# An antibody Fv against a Euryarchaeota thioesterase superfamily protein

The target's N-terminal methionine marked a site where the start of the chain, neighbouring helices and a short strand came together. The protein was a thioesterase superfamily member from a Euryarchaeota archaeon. All structures and outcomes here were computed, and none came from an assay.

Target sequence: MRLDHDLVSSVLKTDGFLRSFKLLGSTIKHDSVQIVIELTDNLLRVGSIMNGGAIATIIDFAGGLAVMNDESVLNEVTTNLSIQYISPVSKGPVTVDAKVLKRGKTISFVQIDIHDADHVLCATALGTWFIFR

Starting Fv: VH: QVQLVESGPEMRKPGESLKISCKTSGYTFTSYEIAWVRQLPGKGLQWMGIIYPGDSDTRYHPSVQGHVTMSTDSSLTTAYLQWSSLKASDTGIYYCARLERFYGLPIGFLSWGQGTLVTVSS VL: DIQLTQSPDSLAVSLGERATINCKSSQSLLGPNKYLNYLAWYQHKSGQPPKLLFFWGSSRVSGVSDRFSGSGSGTDFTLTIDNLQAEDVALYYCQHNKDYRFNFGQGTKLEIK

HC and LC denote the binder's heavy and light chains, each numbered sequentially; other residues are the target's. Initially, CDR-H3 reached from M1 to M68 and E76, CDR-H1 touched L74, and the light chain covered the helical face around S10 and T14. Each mutant was compared with the reference, the best design so far.

## CDR-H3 and the target strand

With HC E100Q+Y103L+G104S, all in CDR-H3, predicted engagement intensified, and this became the reference. HC Q100 stayed against M1. HC L103 kept the M68 contact but traded tyrosine's hydrogen bonds to G64 and E76 for a backbone bond with L74. HC S104, where glycine had only grazed L74, bonded to its backbone and to N75. Main-chain pairing with the strand plausibly helped, though the mutations came together.

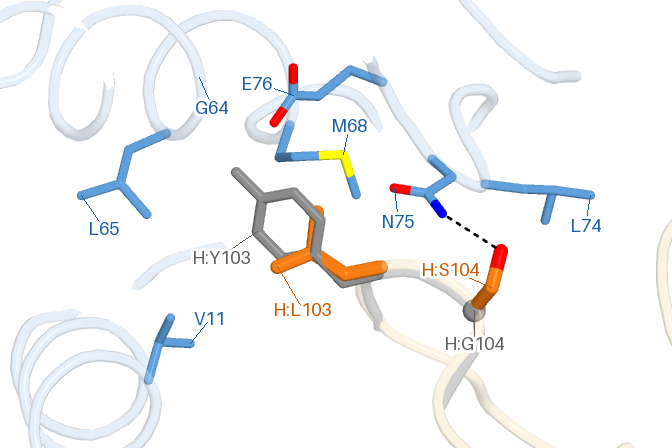
HC Y103L+G104S near target M68, L74, N75 and E76, with old side chains gray, new ones orange and target residues blue. The close-ups each come from a single predicted structure, whose polar contacts are dashed; some don't hold up in repeat predictions, and the text doesn't count them.

My guess from the models was that HC L103Y+S104G plus LC Y35I, in CDR-L1, greatly weakened binding. Tyrosine recovered G64 and E76, but both CDR-H3 positions lost their backbone bonds to L74. LC I35 touched K13 instead of G16, keeping T14 and R19.

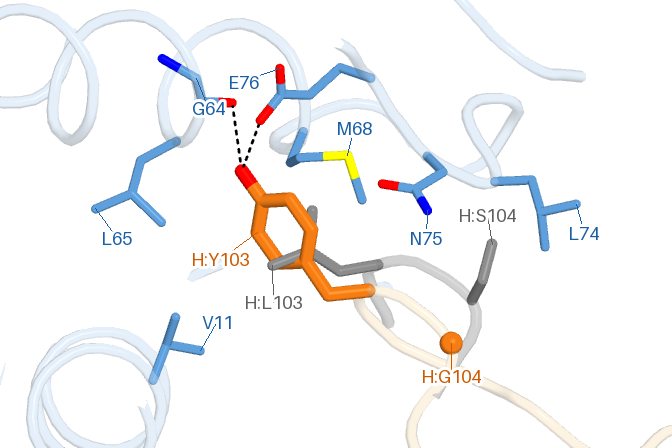
HC L103Y+S104G beside target G64, M68, L74 and E76.

## CDR-H1 and the hydrophobic patch

HC S31T, in CDR-H1, made a much looser predicted binder. Serine had rested against L74; with threonine, the complex could not be modelled reliably. The contacts did not explain such a cost for one methyl group.

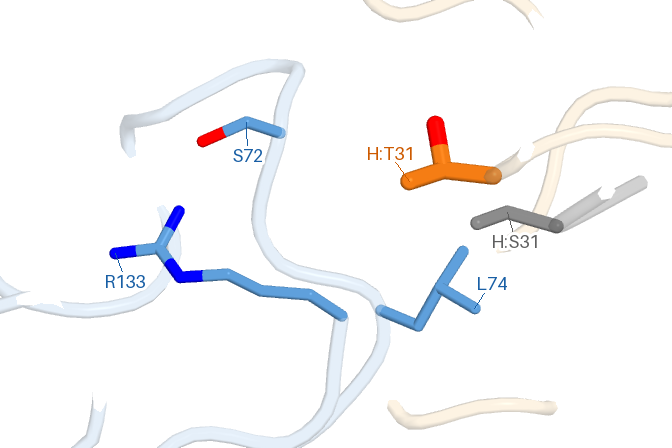
HC S31T near target S72, L74 and R133.

With HC F102Y+I107E, in CDR-H3, predicted engagement faded sharply, and placement was uncertain. Phenylalanine had sat against L7, V11 and M68, and isoleucine against M1. Either a hydroxyl or a charge could have been costly in such greasy surroundings.

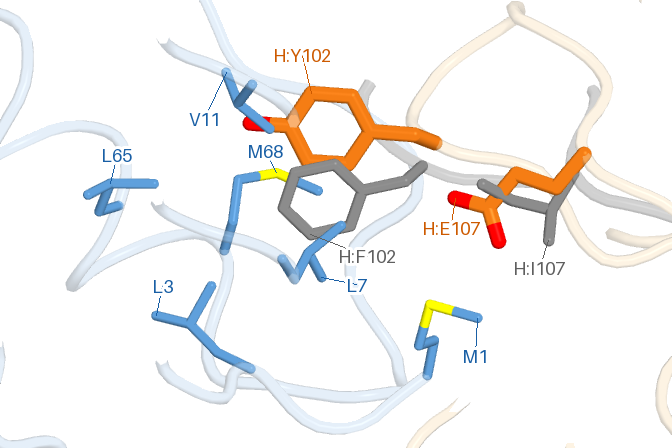
HC F102Y+I107E, laid onto the earlier pose, near target M1, L7, V11 and M68.

HC I107S alone was predicted to weaken binding greatly. Serine hardly reached M1, and new hydrogen bonds elsewhere, to the E71 and L74 backbones, did not compensate. I inferred that M1 needed a nonpolar partner here.

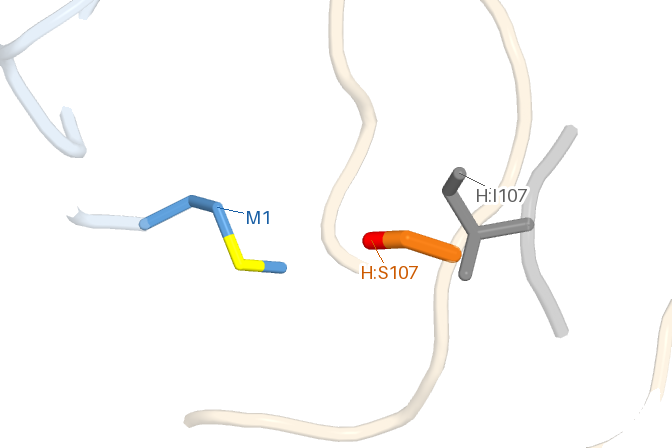
HC I107S beside target M1.

HC L103Y alone made the modelled binder far looser. Tyrosine touched V11 and M68 and bonded to G64 and E76, while LC R60 gained a salt bridge with D6. However, the leucine's backbone bond to L74 vanished, and HC S104 no longer nestled against N75. Fit along the strand apparently outweighed the added contacts.

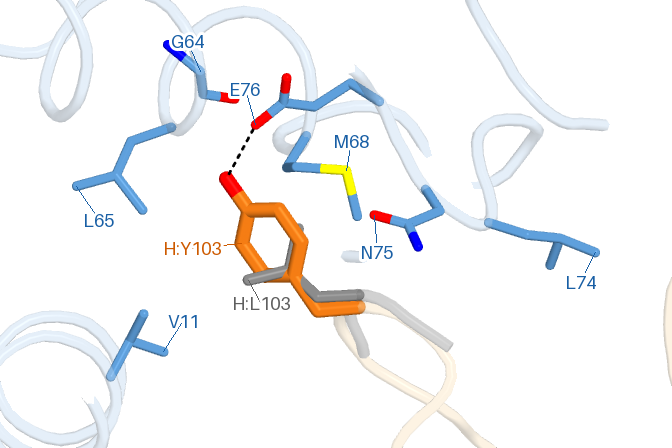
HC L103Y among target V11, G64, M68, L74 and E76.

With HC L103R plus LC F55I, a framework mutation, predicted engagement fell steeply, leaving no trustworthy arrangement. A charge replaced the leucine against M68, and the ring covering M1 and L7 was removed; either could have been responsible.

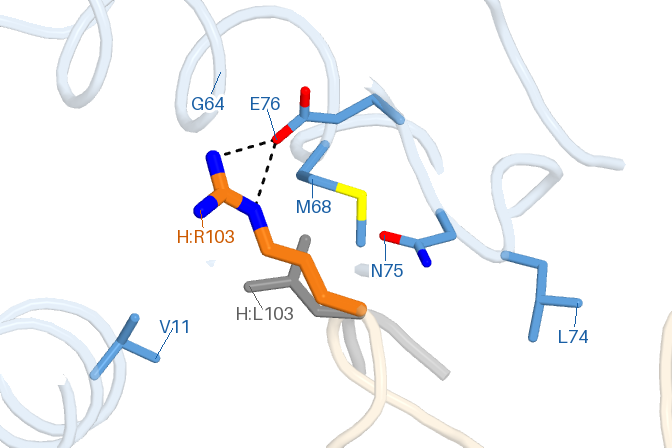
HC L103R near target M68, L74 and E76.

## The flanks of the site

My reading was that LC Y35S+L36P, in CDR-L1, weakened predicted binding. Both still touched T14, and serine bonded to its backbone, but the tyrosine's reach to G16 and R19 was gone. So were the backbone contacts of LC N33 with T14 and HC L103 with L74, suggesting a wider disturbance.

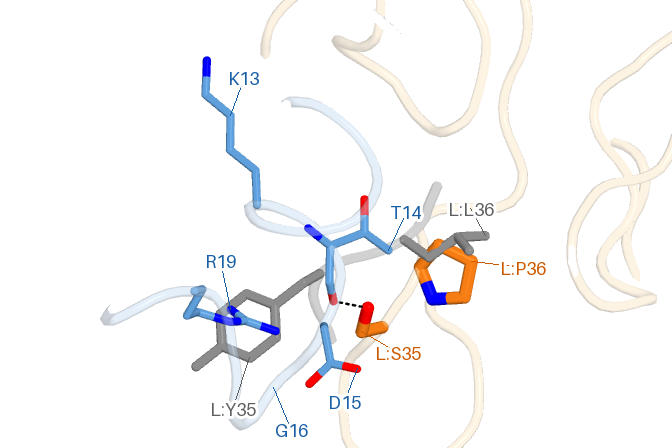
LC Y35S+L36P near target T14, G16 and R19.

HC S31T+I107V made a tighter predicted binder and became the reference. HC T31 reached R133, where serine had met L74, and the smaller HC V107 still covered M1. HC R98 gained a salt bridge with E71, and HC R101 settled against L74. Since threonine alone had fared badly, its effect evidently depended on the valine, which was never tested separately.

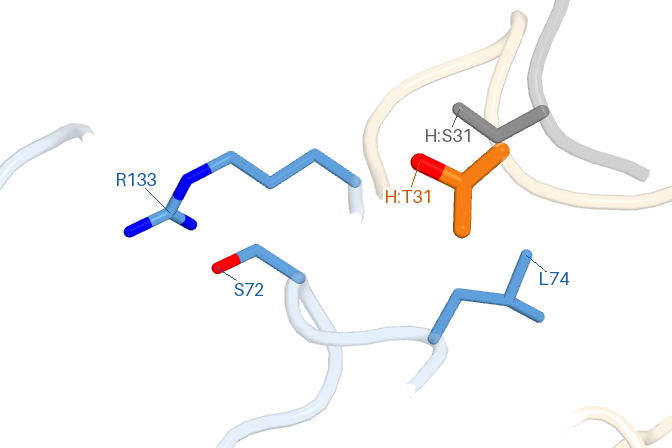
HC S31T near target L74 and R133.

With HC L110I plus LC F55Y+R60Q, predicted engagement faded markedly, and the docking was unreliable. HC L110 in CDR-H3 had only brushed M1, as had LC R60 in CDR-L2 with D6. I suspected the hydroxyl added to LC F55, against M1 and L7, but could not isolate it.

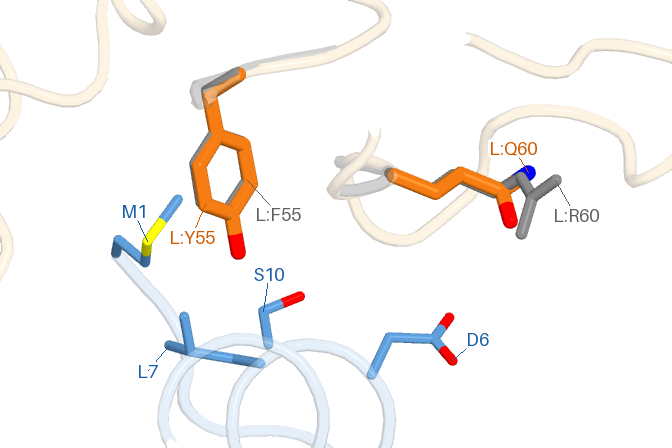
LC F55Y+R60Q, laid onto the earlier pose, near target M1, D6 and L7.

I took HC R98E plus LC N33D+Y35E to weaken predicted binding severely; no dependable complex emerged. The charge reversal in CDR-H3 would have turned the E71 salt bridge into repulsion. In CDR-L1, acids replaced both the hydrogen-bond partner of T14 and the ring spanning T14, G16 and R19.

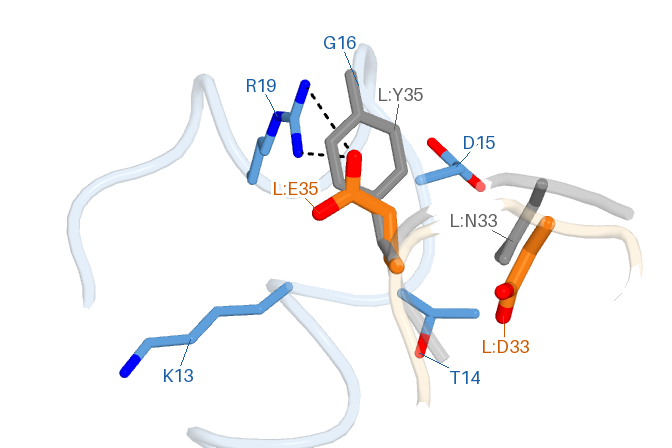
LC N33D+Y35E near target T14, G16 and R19.

## CDR-H2

HC Y52A made the binder tighter in prediction and was carried forward as the reference. Neither tyrosine nor alanine touched the target consistently, so direct contacts offered no explanation. An indirect effect on loop shape was possible.

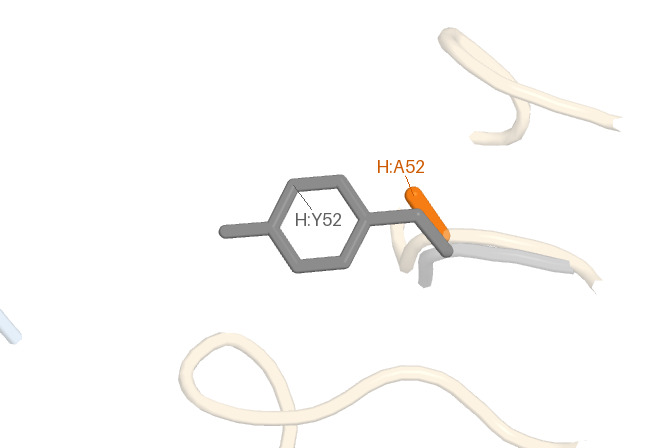
HC Y52A, with no target residue close enough to draw.

## CDR-H3 between M1 and N75

With HC R98T+F102Y+S104T, predicted engagement dropped heavily, and the fit could not be trusted. The mutant removed the charge facing E71, branched the residue beside N75, and added a hydroxyl to a ring that by then touched M1, L3, L7, V11 and M68. Their separate costs were unknown.

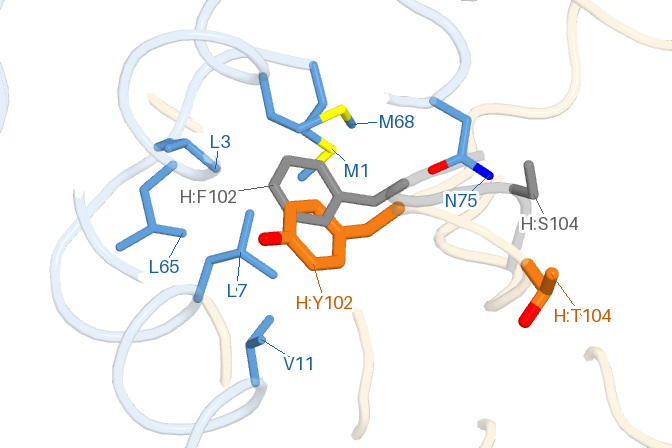
HC F102Y+S104T near target L7, V11, M68 and N75.

My guess from the prediction was that HC S104D left binding about unchanged, so serine stayed. Aspartate lost the hydrogen bond to N75 but still lay against it and kept the backbone bond with L74. A few contacts elsewhere, including HC T31 with R133, lapsed at little apparent cost.

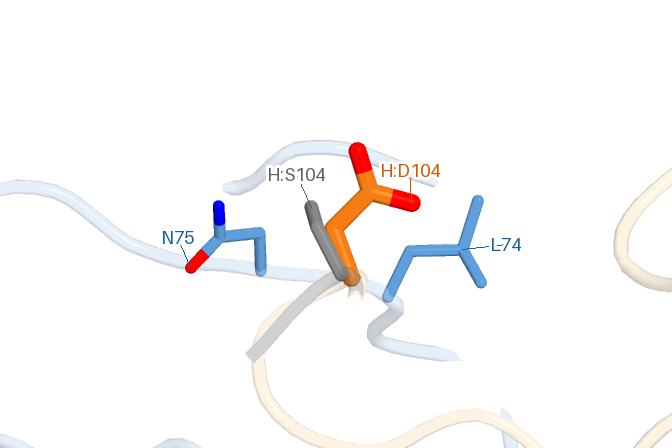
HC S104D beside target L74 and N75.

HC Q100W+R101V+L103S made a far looser predicted binder, and the pose moved. Tryptophan touched M1 and L7 but lacked the hydrogen bond that glutamine by then made to the M1 backbone. Valine kept arginine's L74 contact, whereas serine scarcely reached M68 and lost the backbone bond with L74. Added bulk at one spot and lost bulk at another may have unseated the loop.

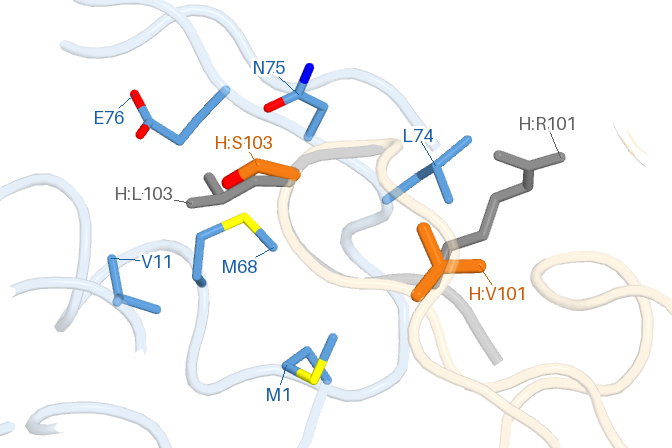
HC R101V+L103S near target M68, L74 and N75.

With HC S104N, predicted engagement remained about steady, and the reference stood. Asparagine lay against L74 and N75, again preserving the backbone bond without serine's hydrogen bond to N75. The main chain seemed to matter more than the choice among these small polar side chains.

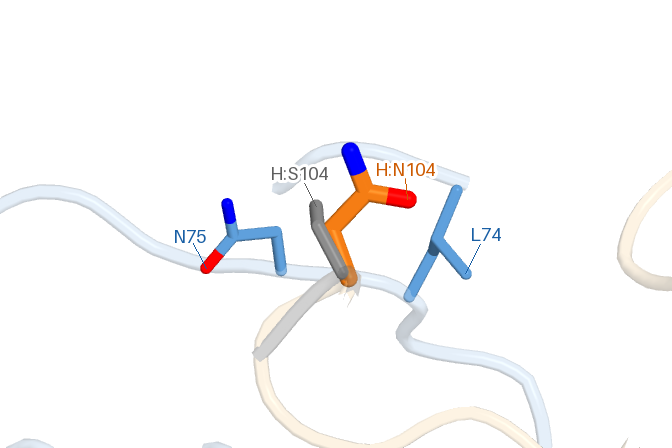
HC S104N beside target L74 and N75.

I expected HC V107Y+L110T to bind far more weakly, and its placement was doubtful. Both original side chains had been against M1. A bulky ring and a shorter, polar neighbour probably suited the methionine poorly, though either might have sufficed.

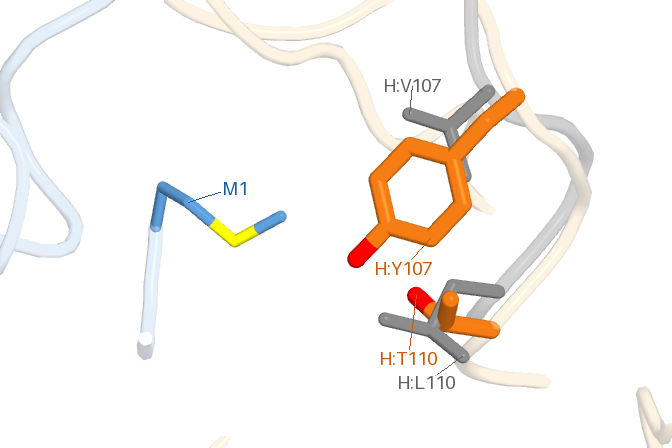
HC V107Y+L110T beside target M1.

## The whole interface

The best design carried HC S31T+Y52A+E100Q+Y103L+G104S+I107V, with the light chain unchanged. It was predicted to bind far better than the start, with a confidently modelled interface.

Final Fv: VH: QVQLVESGPEMRKPGESLKISCKTSGYTFTTYEIAWVRQLPGKGLQWMGIIAPGDSDTRYHPSVQGHVTMSTDSSLTTAYLQWSSLKASDTGIYYCARLQRFLSLPVGFLSWGQGTLVTVSS VL: DIQLTQSPDSLAVSLGERATINCKSSQSLLGPNKYLNYLAWYQHKSGQPPKLLFFWGSSRVSGVSDRFSGSGSGTDFTLTIDNLQAEDVALYYCQHNKDYRFNFGQGTKLEIK

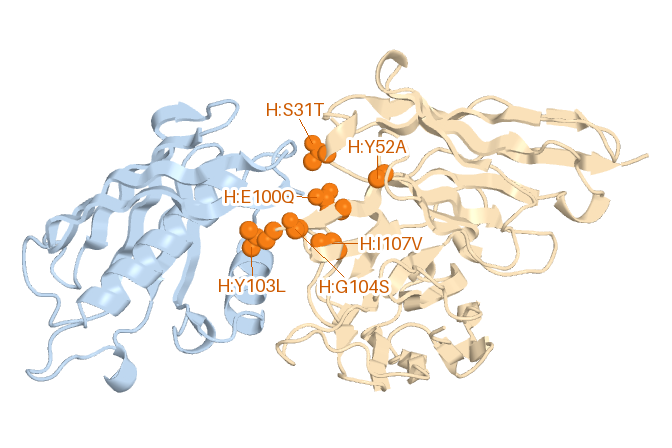
The final complex, with the target pale blue, the binder pale orange and side chains differing from the start as orange spheres.

The predictions favored nonpolar cover for M1, L3, L7, V11 and M68: phenylalanine at HC 102 and LC 55, a compact aliphatic residue at HC 107 and leucine at HC 110, with HC Q100 bonding to the M1 backbone. Along the strand, they favored backbone bonds to L74 from leucine at HC 103 and a small polar residue at HC 104, where serine, aspartate and asparagine were comparable.

At the flanks, the favored design kept HC R98 opposite E71, HC Y32 and R101 against L74, and LC N33 and Y35 around T14. HC T31 was favored only alongside HC V107, and HC A52 helped for unexplained reasons.

The clearest things to avoid were tyrosine at HC 103 and serine at HC 107. Hydroxyls or charges in the hydrophobic patch, loss of HC R98 and replacement of LC Y35 also accompanied poorer predictions, but only in combined mutants.